The target is proliferating cell nuclear antigen (PCNA) from Giardia.

Target sequence: MASNALNFELTFRDAGTLKKIFETLVPLVKDTPVSITDHGLSIETIDNGRIALISLHLPTQFFKNFRCERACSLGVRTASFLKVIKFCSNDDLVTLSQRSNSSDQLDILVESRKYSQTMNFSLRLFRSDADQIDVIRPEFDSTVSIDSGRFAGMVRDLMGIGKTCRIFTKSADTTVSFEVMGEDTKCVITLGMSGYVRTKEEDAADDPDDGDGEGYGEVEIRVKNEVNKKYPLTYISNFAKAAPLSDKVLLELSDNSPMRLCFRIRNEGGGSLAFLLAYKVDDEDEEDGDEEGLDGDDI

Starting binder sequence: SKPPEEMTIEELKGRKVNLILELSNYEQQIEELKDDPDFSEREKRRLRRRLERKHAVVAEQLRKVNPELAKKIAEKLGLN

This is the structural model for those sequences.
Amino acid sequence: MASNALNFELTFRDAGTLKKIFETLVPLVKDTPVSITDHGLSIETIDNGRIALISLHLPTQFFKNFRCERACSLGVRTASFLKVIKFCSNDDLVTLSQRSNSSDQLDILVESRKYSQTMNFSLRLFRSDADQIDVIRPEFDSTVSIDSGRFAGMVRDLMGIGKTCRIFTKSADTTVSFEVMGEDTKCVITLGMSGYVRTKEEDAADDPDDGDGEGYGEVEIRVKNEVNKKYPLTYISNFAKAAPLSDKVLLELSDNSPMRLCFRIRNEGGGSLAFLLAYKVDDEDEEDGDEEGLDGDDI
Amino acid sequence: SKPPEEMTIEELKGRKVNLILELSNYEQQIEELKDDPDFSEREKRRLRRRLERKHAVVAEQLRKVNPELAKKIAEKLGLN
């Protein structure tokens, strides 16, 4: 008699990566709709600020073990899930499962080799909302690949100056620029053109075996078409907190679609966390200096 | 950039998603402003009017994008 049928059972290779993923999501999403299919685990949802689509994809190869008997959609309270995985040491194994007769709950098994113990958690699930915006896969006009730590640092520094970042690419010199305007300061950071040109007679020993400059080739830029769009820098800063998950961030820019920031998760099985962030349509100078007397109610 | 009439179906879909996200964000900012203790009622009225003007600009662009997208989809499916 098969009395313990499972809708799914999957085991993360380590709790540390899982912890970093949800530490990133907690400030961004209150209730996380988790989809589990025979292709893996995915999240597709809008952020709390309602300006970005958040996409997590963990293929089956990401997991130590993965079995899905029935495709499921789970409404997970993001903070509650993080509380559970904070019990874990980074090396602990975390197994998620659901019994077919208890579809309103998520079972979490934590196996700790360090403490020779197991912990069993049961989380109540919430209803998954279906009001998501359609996922699009636009053809991007420009792409920028940059060290994720460098990107996070740059965004943090730009946040000190202003709230809106103009990002533009130039085909002629294959560059990307980040422009922020403050009250009395303007900053433009231009990346690219660090691609080397071996124009002098290259030695036979030749310099190009130089993996020495980790900064060398650190920025890779492709400009199919030039893009010039403004974005809310505060949200970029929030998404840049995903930097610890990845060596590089991929920025995919479009003249007609949201920008995609993609962090490929450092893990042999693959996986990615991405954000589609809307550009600002009408964000010229907002200083309305002529507010005097517009109301006329001075009594 | 391009007027909606000159855009492909994929370009129009991408712009529609961008506009919807931007509208939703302005609506949330207006809602959060209602109870923000950092602003006086006068400041709240001023900021709300500014947000509503920005919302209206984006809404107008969405009103132009939606029918053009519907038209191009109908043409692709062979509907007259």

Every structure and binding outcome described here is a computational prediction, not a measurement.

## Mutant 1

The swaps are E11V and L21I in the binder's first helix, with R49M and K54L in its second. E11 rests against target N256, L21 sits among target I46, I51, A52, L53, I133 and A278, R49 pairs with target D295, and K54 grazes target D283.

Versus the parent sequence (the best design so far), this mutant is probably a far weaker binder. No reliable complex emerges. Branched isoleucine may fit the hydrophobic pocket poorly, but the other swaps could be responsible.

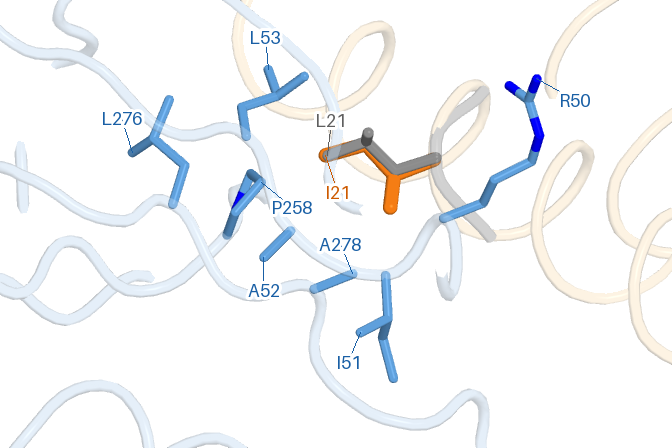
L21I near target I51, A52, L53 and A278, with the old side chain gray, the new one orange and target residues blue. These views use one predicted model apiece and draw its polar contacts as dashes; some don't hold up in repeat predictions, and the text doesn't count them.

## Mutant 2

L21Y changes the same pocket residue, while S1P replaces a terminal serine that brushes target K229 and D255.

Bearing these swaps, the binder is predicted to bind much less strongly, and its placement is uncertain. Burying tyrosine's hydroxyl among nonpolar side chains is a plausible cost, though S1P is not excluded.

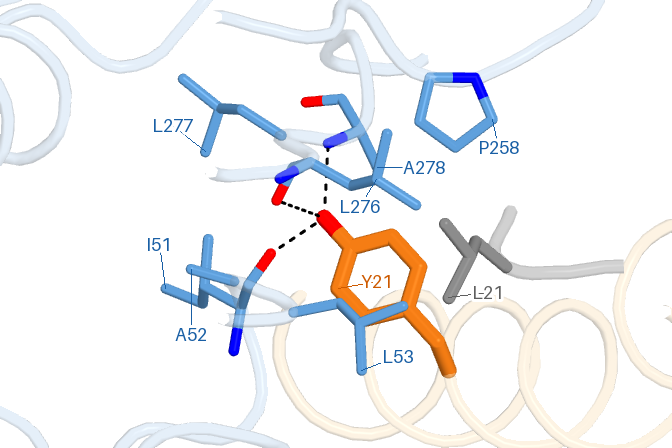
L21Y beside target I51, L53, P258 and L276.

## Mutant 3

This mutant combines N25Q, R46H, V57R and Q61M. N25 hydrogen-bonds to target Y235 and the G49 backbone, and touches target I51. On the second helix, R46 leans on target E291, while V57 and Q61 skim target D282 and V281.

With these swaps in place, the binder underperforms the parent sequence in the prediction. Q25 keeps I51 but loses the hydrogen bonds, H46 only grazes target D290, and binder Q28 leaves target R50. R57 gains a salt bridge to D282 and M61 settles on V281, apparently without compensating. Glutamine may be too long for asparagine's bonding geometry.

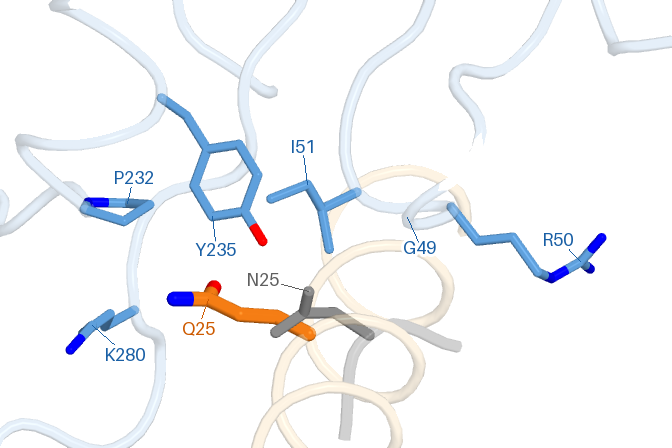
N25Q near target G49, I51 and Y235.

## Mutant 4

G14A and N18A both alter the first helix. G14 lies lightly against target I136 and N256 to P258. N18 contacts target P258, A278 and Y279, hydrogen-bonding to the Y279 backbone.

Against the parent sequence, the pair is predicted to leave a far poorer binder, with no dependable docking. Alanine cannot supply the side-chain hydrogen bond at 18, and may crowd the target at 14.

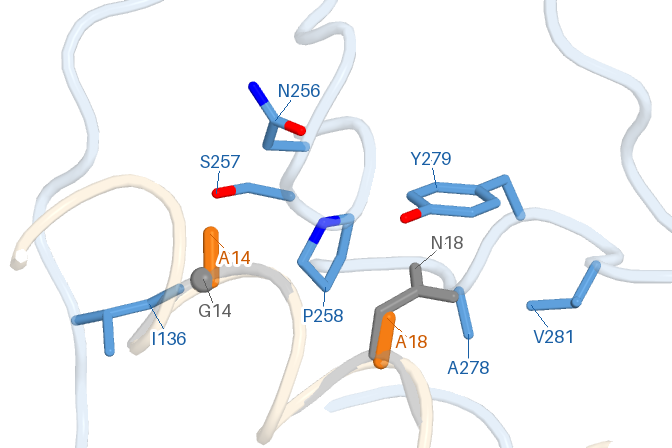
G14A and N18A laid onto the earlier pose, near target N256, P258 and Y279.

## Mutant 5

N18Y puts a ring where asparagine bonds to target Y279, and R46S shortens the arginine resting on target E291.

This mutant is probably much weaker than the parent sequence, and the model cannot place it confidently. Position 18 may need a compact amide, although R46S could contribute.

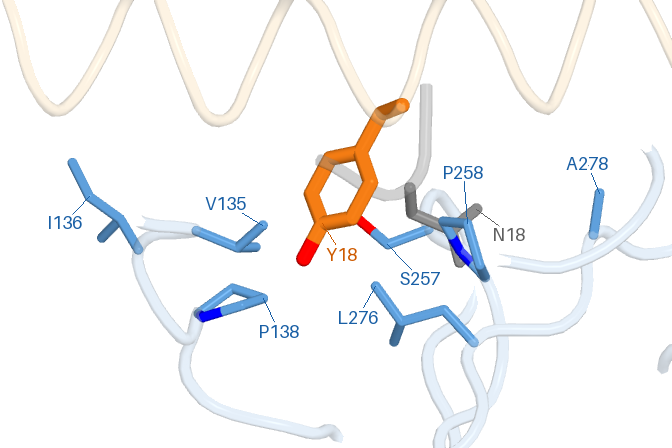
N18Y among target I136, P258, L276 and A278.

## Mutant 6

The swaps are G14N, V17W, S24E and K54N. G14 lies near target N256 to P258, V17 touches target I133 and I136, S24 meets target R50, and K54 brushes target D283.

So modified, the binder is expected to bind far less strongly. No trustworthy arrangement appears. Added bulk at 14 and 17, a helical turn apart, might keep the helix from seating.

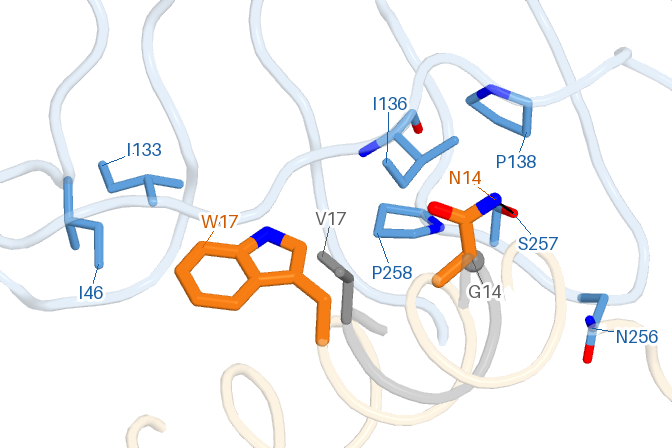
V17W and G14N near target I133, I136, N256 and P258.

## Mutant 7

E11L and G14P replace neighbours that both face the target's N256 loop.

With them in place, the modelled binder falls far behind the parent sequence and finds no convincing position. Proline tends to disrupt helices, and each G14 replacement so far accompanies a collapse, though never as the sole swap.

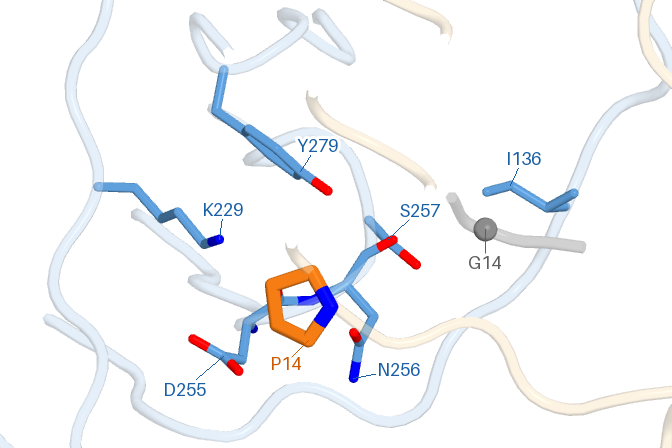
G14P laid onto the earlier pose, near target I136, N256 and S257.

## Mutant 8

Q29R changes a first-helix residue with no consistent target contact. R50K changes a second-helix arginine that grazes target D288.

Against the parent sequence, these swaps are predicted to give a better binder, and both carry forward. R29 shows no consistent contact here, K50 brushes target D285, and binder Q28 now also rests on target G49. Extra positive charge may suit the target's acidic tail, but the contacts do not clearly explain the gain.

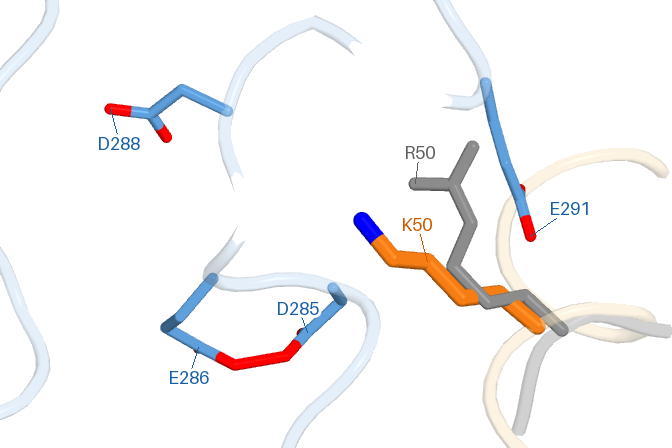
R50K near target D285, E286, D288 and E291.

## Mutant 9

The swaps are E22Y and K54R. E22 lies against target K280 and V281, hydrogen-bonding to the V281 backbone, while K54 skims target D282 to E286.

Versus the new parent sequence, this is probably an equally good binder, and the parent stays. Y22 gives up the hydrogen bond but spreads over target I51, A278, Y279 and K280. Binder L19 gains target V281, Q28 loses target G49, and R54 remains marginal. The gains and losses seem to cancel.

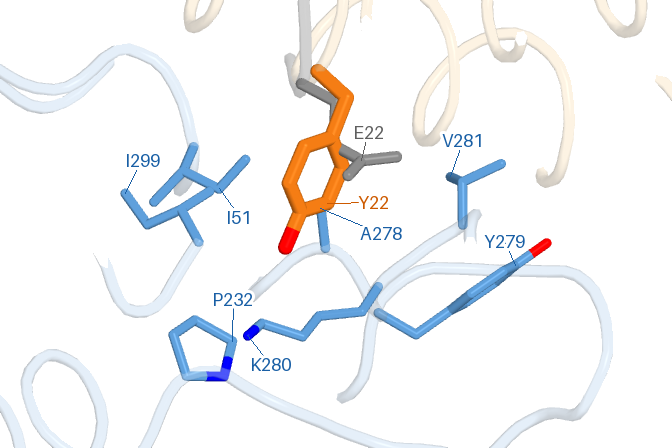
E22Y against target I51, A278, Y279 and K280.

## Mutant 10

E22Y returns with L21F, Q28L and D36H. L21 occupies the hydrophobic pocket and E22 bonds to target V281. Q28 touches target G49 and R50 and hydrogen-bonds to the target's N48 backbone. D36, in a loop, has no regular partner.

Bearing these swaps, the binder is predicted to bind more strongly, and it becomes the parent sequence. F21 keeps target I46, I51, A52 and A278, exchanging L53 for P258. Y22 again covers I51 and A278 to K280, L28 retains G49 and R50 without the hydrogen bond, and H36 stays free. Phenylalanine plausibly fills the pocket without burying a hydroxyl, but no swap can be credited alone.

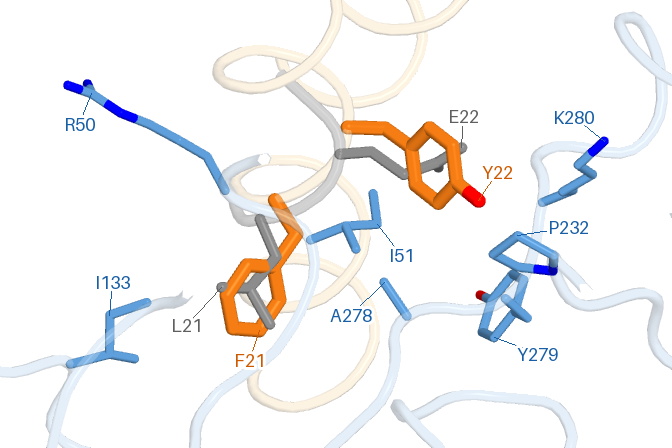
L21F and E22Y near target I51, A278, Y279 and K280.

## Mutant 11

F21L, Y22F and L28H revisit the pocket residue, the ring beside target Y279 and the leucine on target G49 and R50. Q61N shortens a residue grazing target V281 and D283.

With these in place, the binder is predicted to underperform the parent sequence. It shifts, and L21 reaches only target I51 and A278. F22 and H28 keep their partners, N61 loses contact, and binder N25 regains a hydrogen bond to target Y235. A less filled pocket is the likeliest explanation.

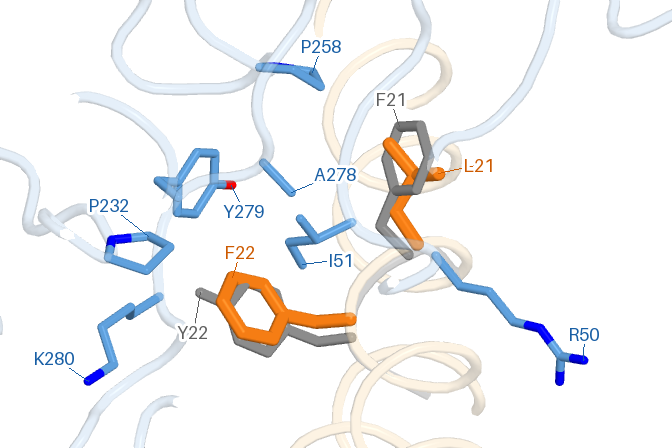
F21L and Y22F near target I51, P258, A278 and Y279.

## Mutant 12

Y26F, R46K, L47V and K54I alter the periphery. Y26 and K54 brush target E284, L47 brushes target L294, and R46 now has no stable partner.

The set is predicted to leave a poorer binder than the parent sequence. V47 rests on L294, while F26, K46 and I54 make no lasting contact. Losing a hydroxyl and a positive charge near the acidic tail may matter, though such faint contacts explain little.

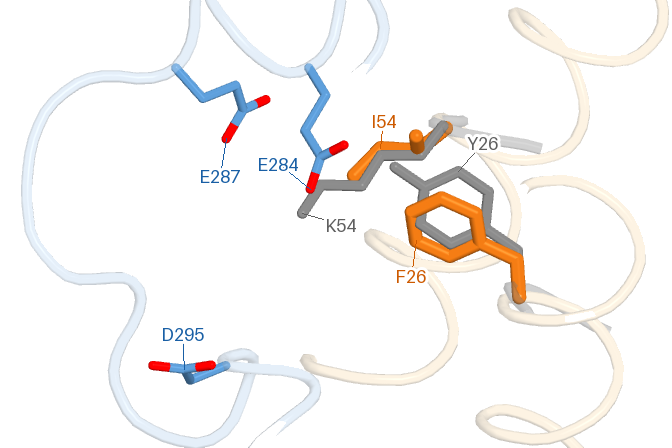
K54I and Y26F near target E284, E287 and D295.

## Mutant 13

E11Q neutralizes the residue on target N256, and V57R replaces a valine now resting on target D283.

The mutant is probably about as good as the parent sequence, which stays. Q11 keeps N256, and R57 finds no steady partner. Position 11 apparently does not need its charge.

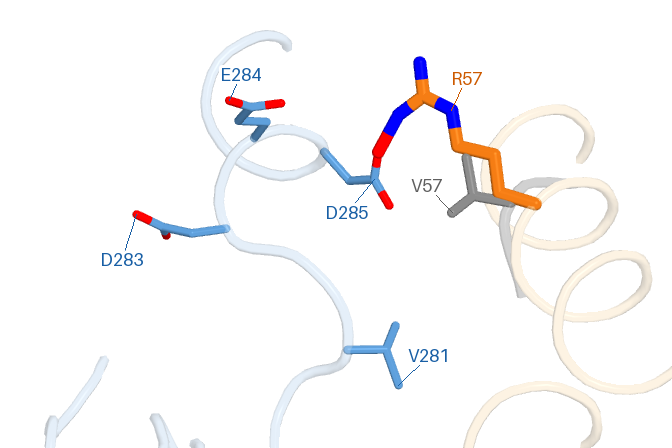
V57R near target V281, D283, E284 and D285.

## Mutant 14

The swaps are V17M and L47I. V17 now just reaches target P258, and L47 just reaches target L294.

Bearing them, the binder has essentially unchanged predicted strength, so neither is kept. M17 nestles against target P258 and L276, while I47 loses contact. Flexible methionine seems to fit without a net benefit.

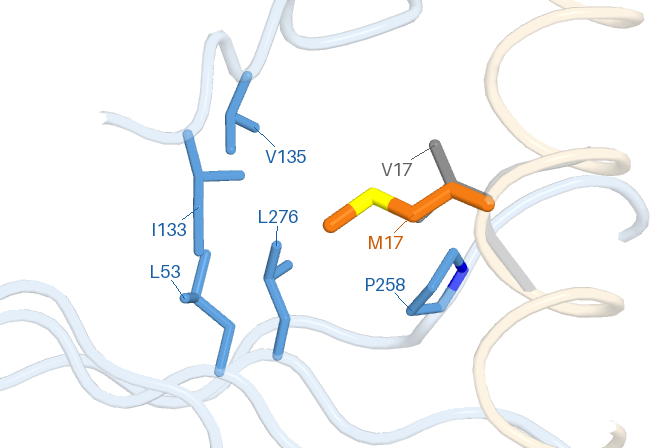
V17M beside target L53, P258 and L276.

## Mutant 15

This mutant carries M7Q, E11M, N18A and Y22F. M7 and E11 touch target N256, N18 bonds to the target's Y279 backbone, and Y22 covers target I51 and A278 to K280.

With these swaps, the binder is computed to trail the parent sequence by far, with no credible binding mode. Losing N18 is again a suspect, as is a nonpolar residue at 11.

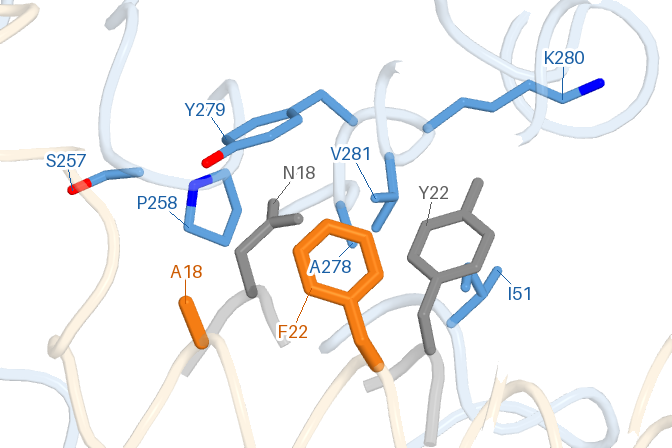
Y22F and N18A laid onto the earlier pose, near target I51, P258 and Y279.

## Mutant 16

N18L replaces the amide bonded to target Y279 with a similarly sized hydrocarbon. L51H changes a second-helix residue that grazes target L294.

Against the parent sequence, the pair is predicted to leave a poorer binder. It docks differently, with L18 only brushing target L53, V135, I136 and L276, and H51 brushing target V281. This suggests that the N18 hydrogen bond helps position the helix.

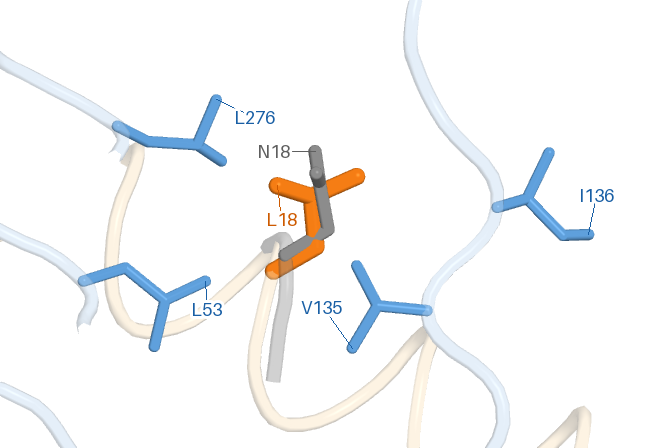
N18L near target L53, V135, I136 and L276, with the old binder laid onto the new pose.

## What the predictions favor

The best design is mutant 10, carrying L21F, E22Y, Q28L, Q29R, D36H and R50K. Its complex is confidently modelled, and it is predicted to bind better than the start.

Final sequence: SKPPEEMTIEELKGRKVNLIFYLSNYELRIEELKDHPDFSEREKRRLRRKLERKHAVVAEQLRKVNPELAKKIAEKLGLN

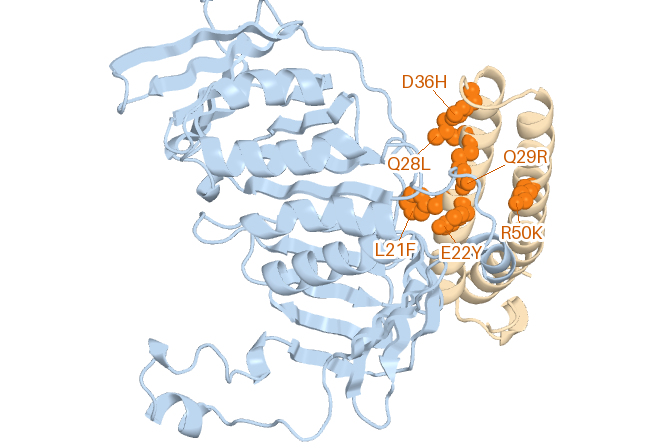
The final complex, with the target pale blue, the binder pale orange and side chains that differ from the start as orange spheres.

The binder's first helix carries most of the interface. The predictions favor phenylalanine at 21, in the pocket of target I46, I51, A52, P258 and A278, with tyrosine at 22 and leucine at 28 alongside. They favor asparagines at 18 and 25, bonding to the target's Y279 and G49 backbones, glycine at 14, and glutamate or glutamine at 11. Binder M7 and R15 also engage target N256, though R15 is never varied.

The target's acidic tail may welcome positive charge: in the final model, binder R29 touches target L294 and forms a salt bridge with D295. Binder V57 and V58 rest on target D283 and V281.

The predictions argue against replacing G14 or N18, lengthening N25, and using a nonpolar residue at 11, tryptophan at 17, or isoleucine or tyrosine at 21. Every mutant combines several swaps, so each of these preferences is an inference.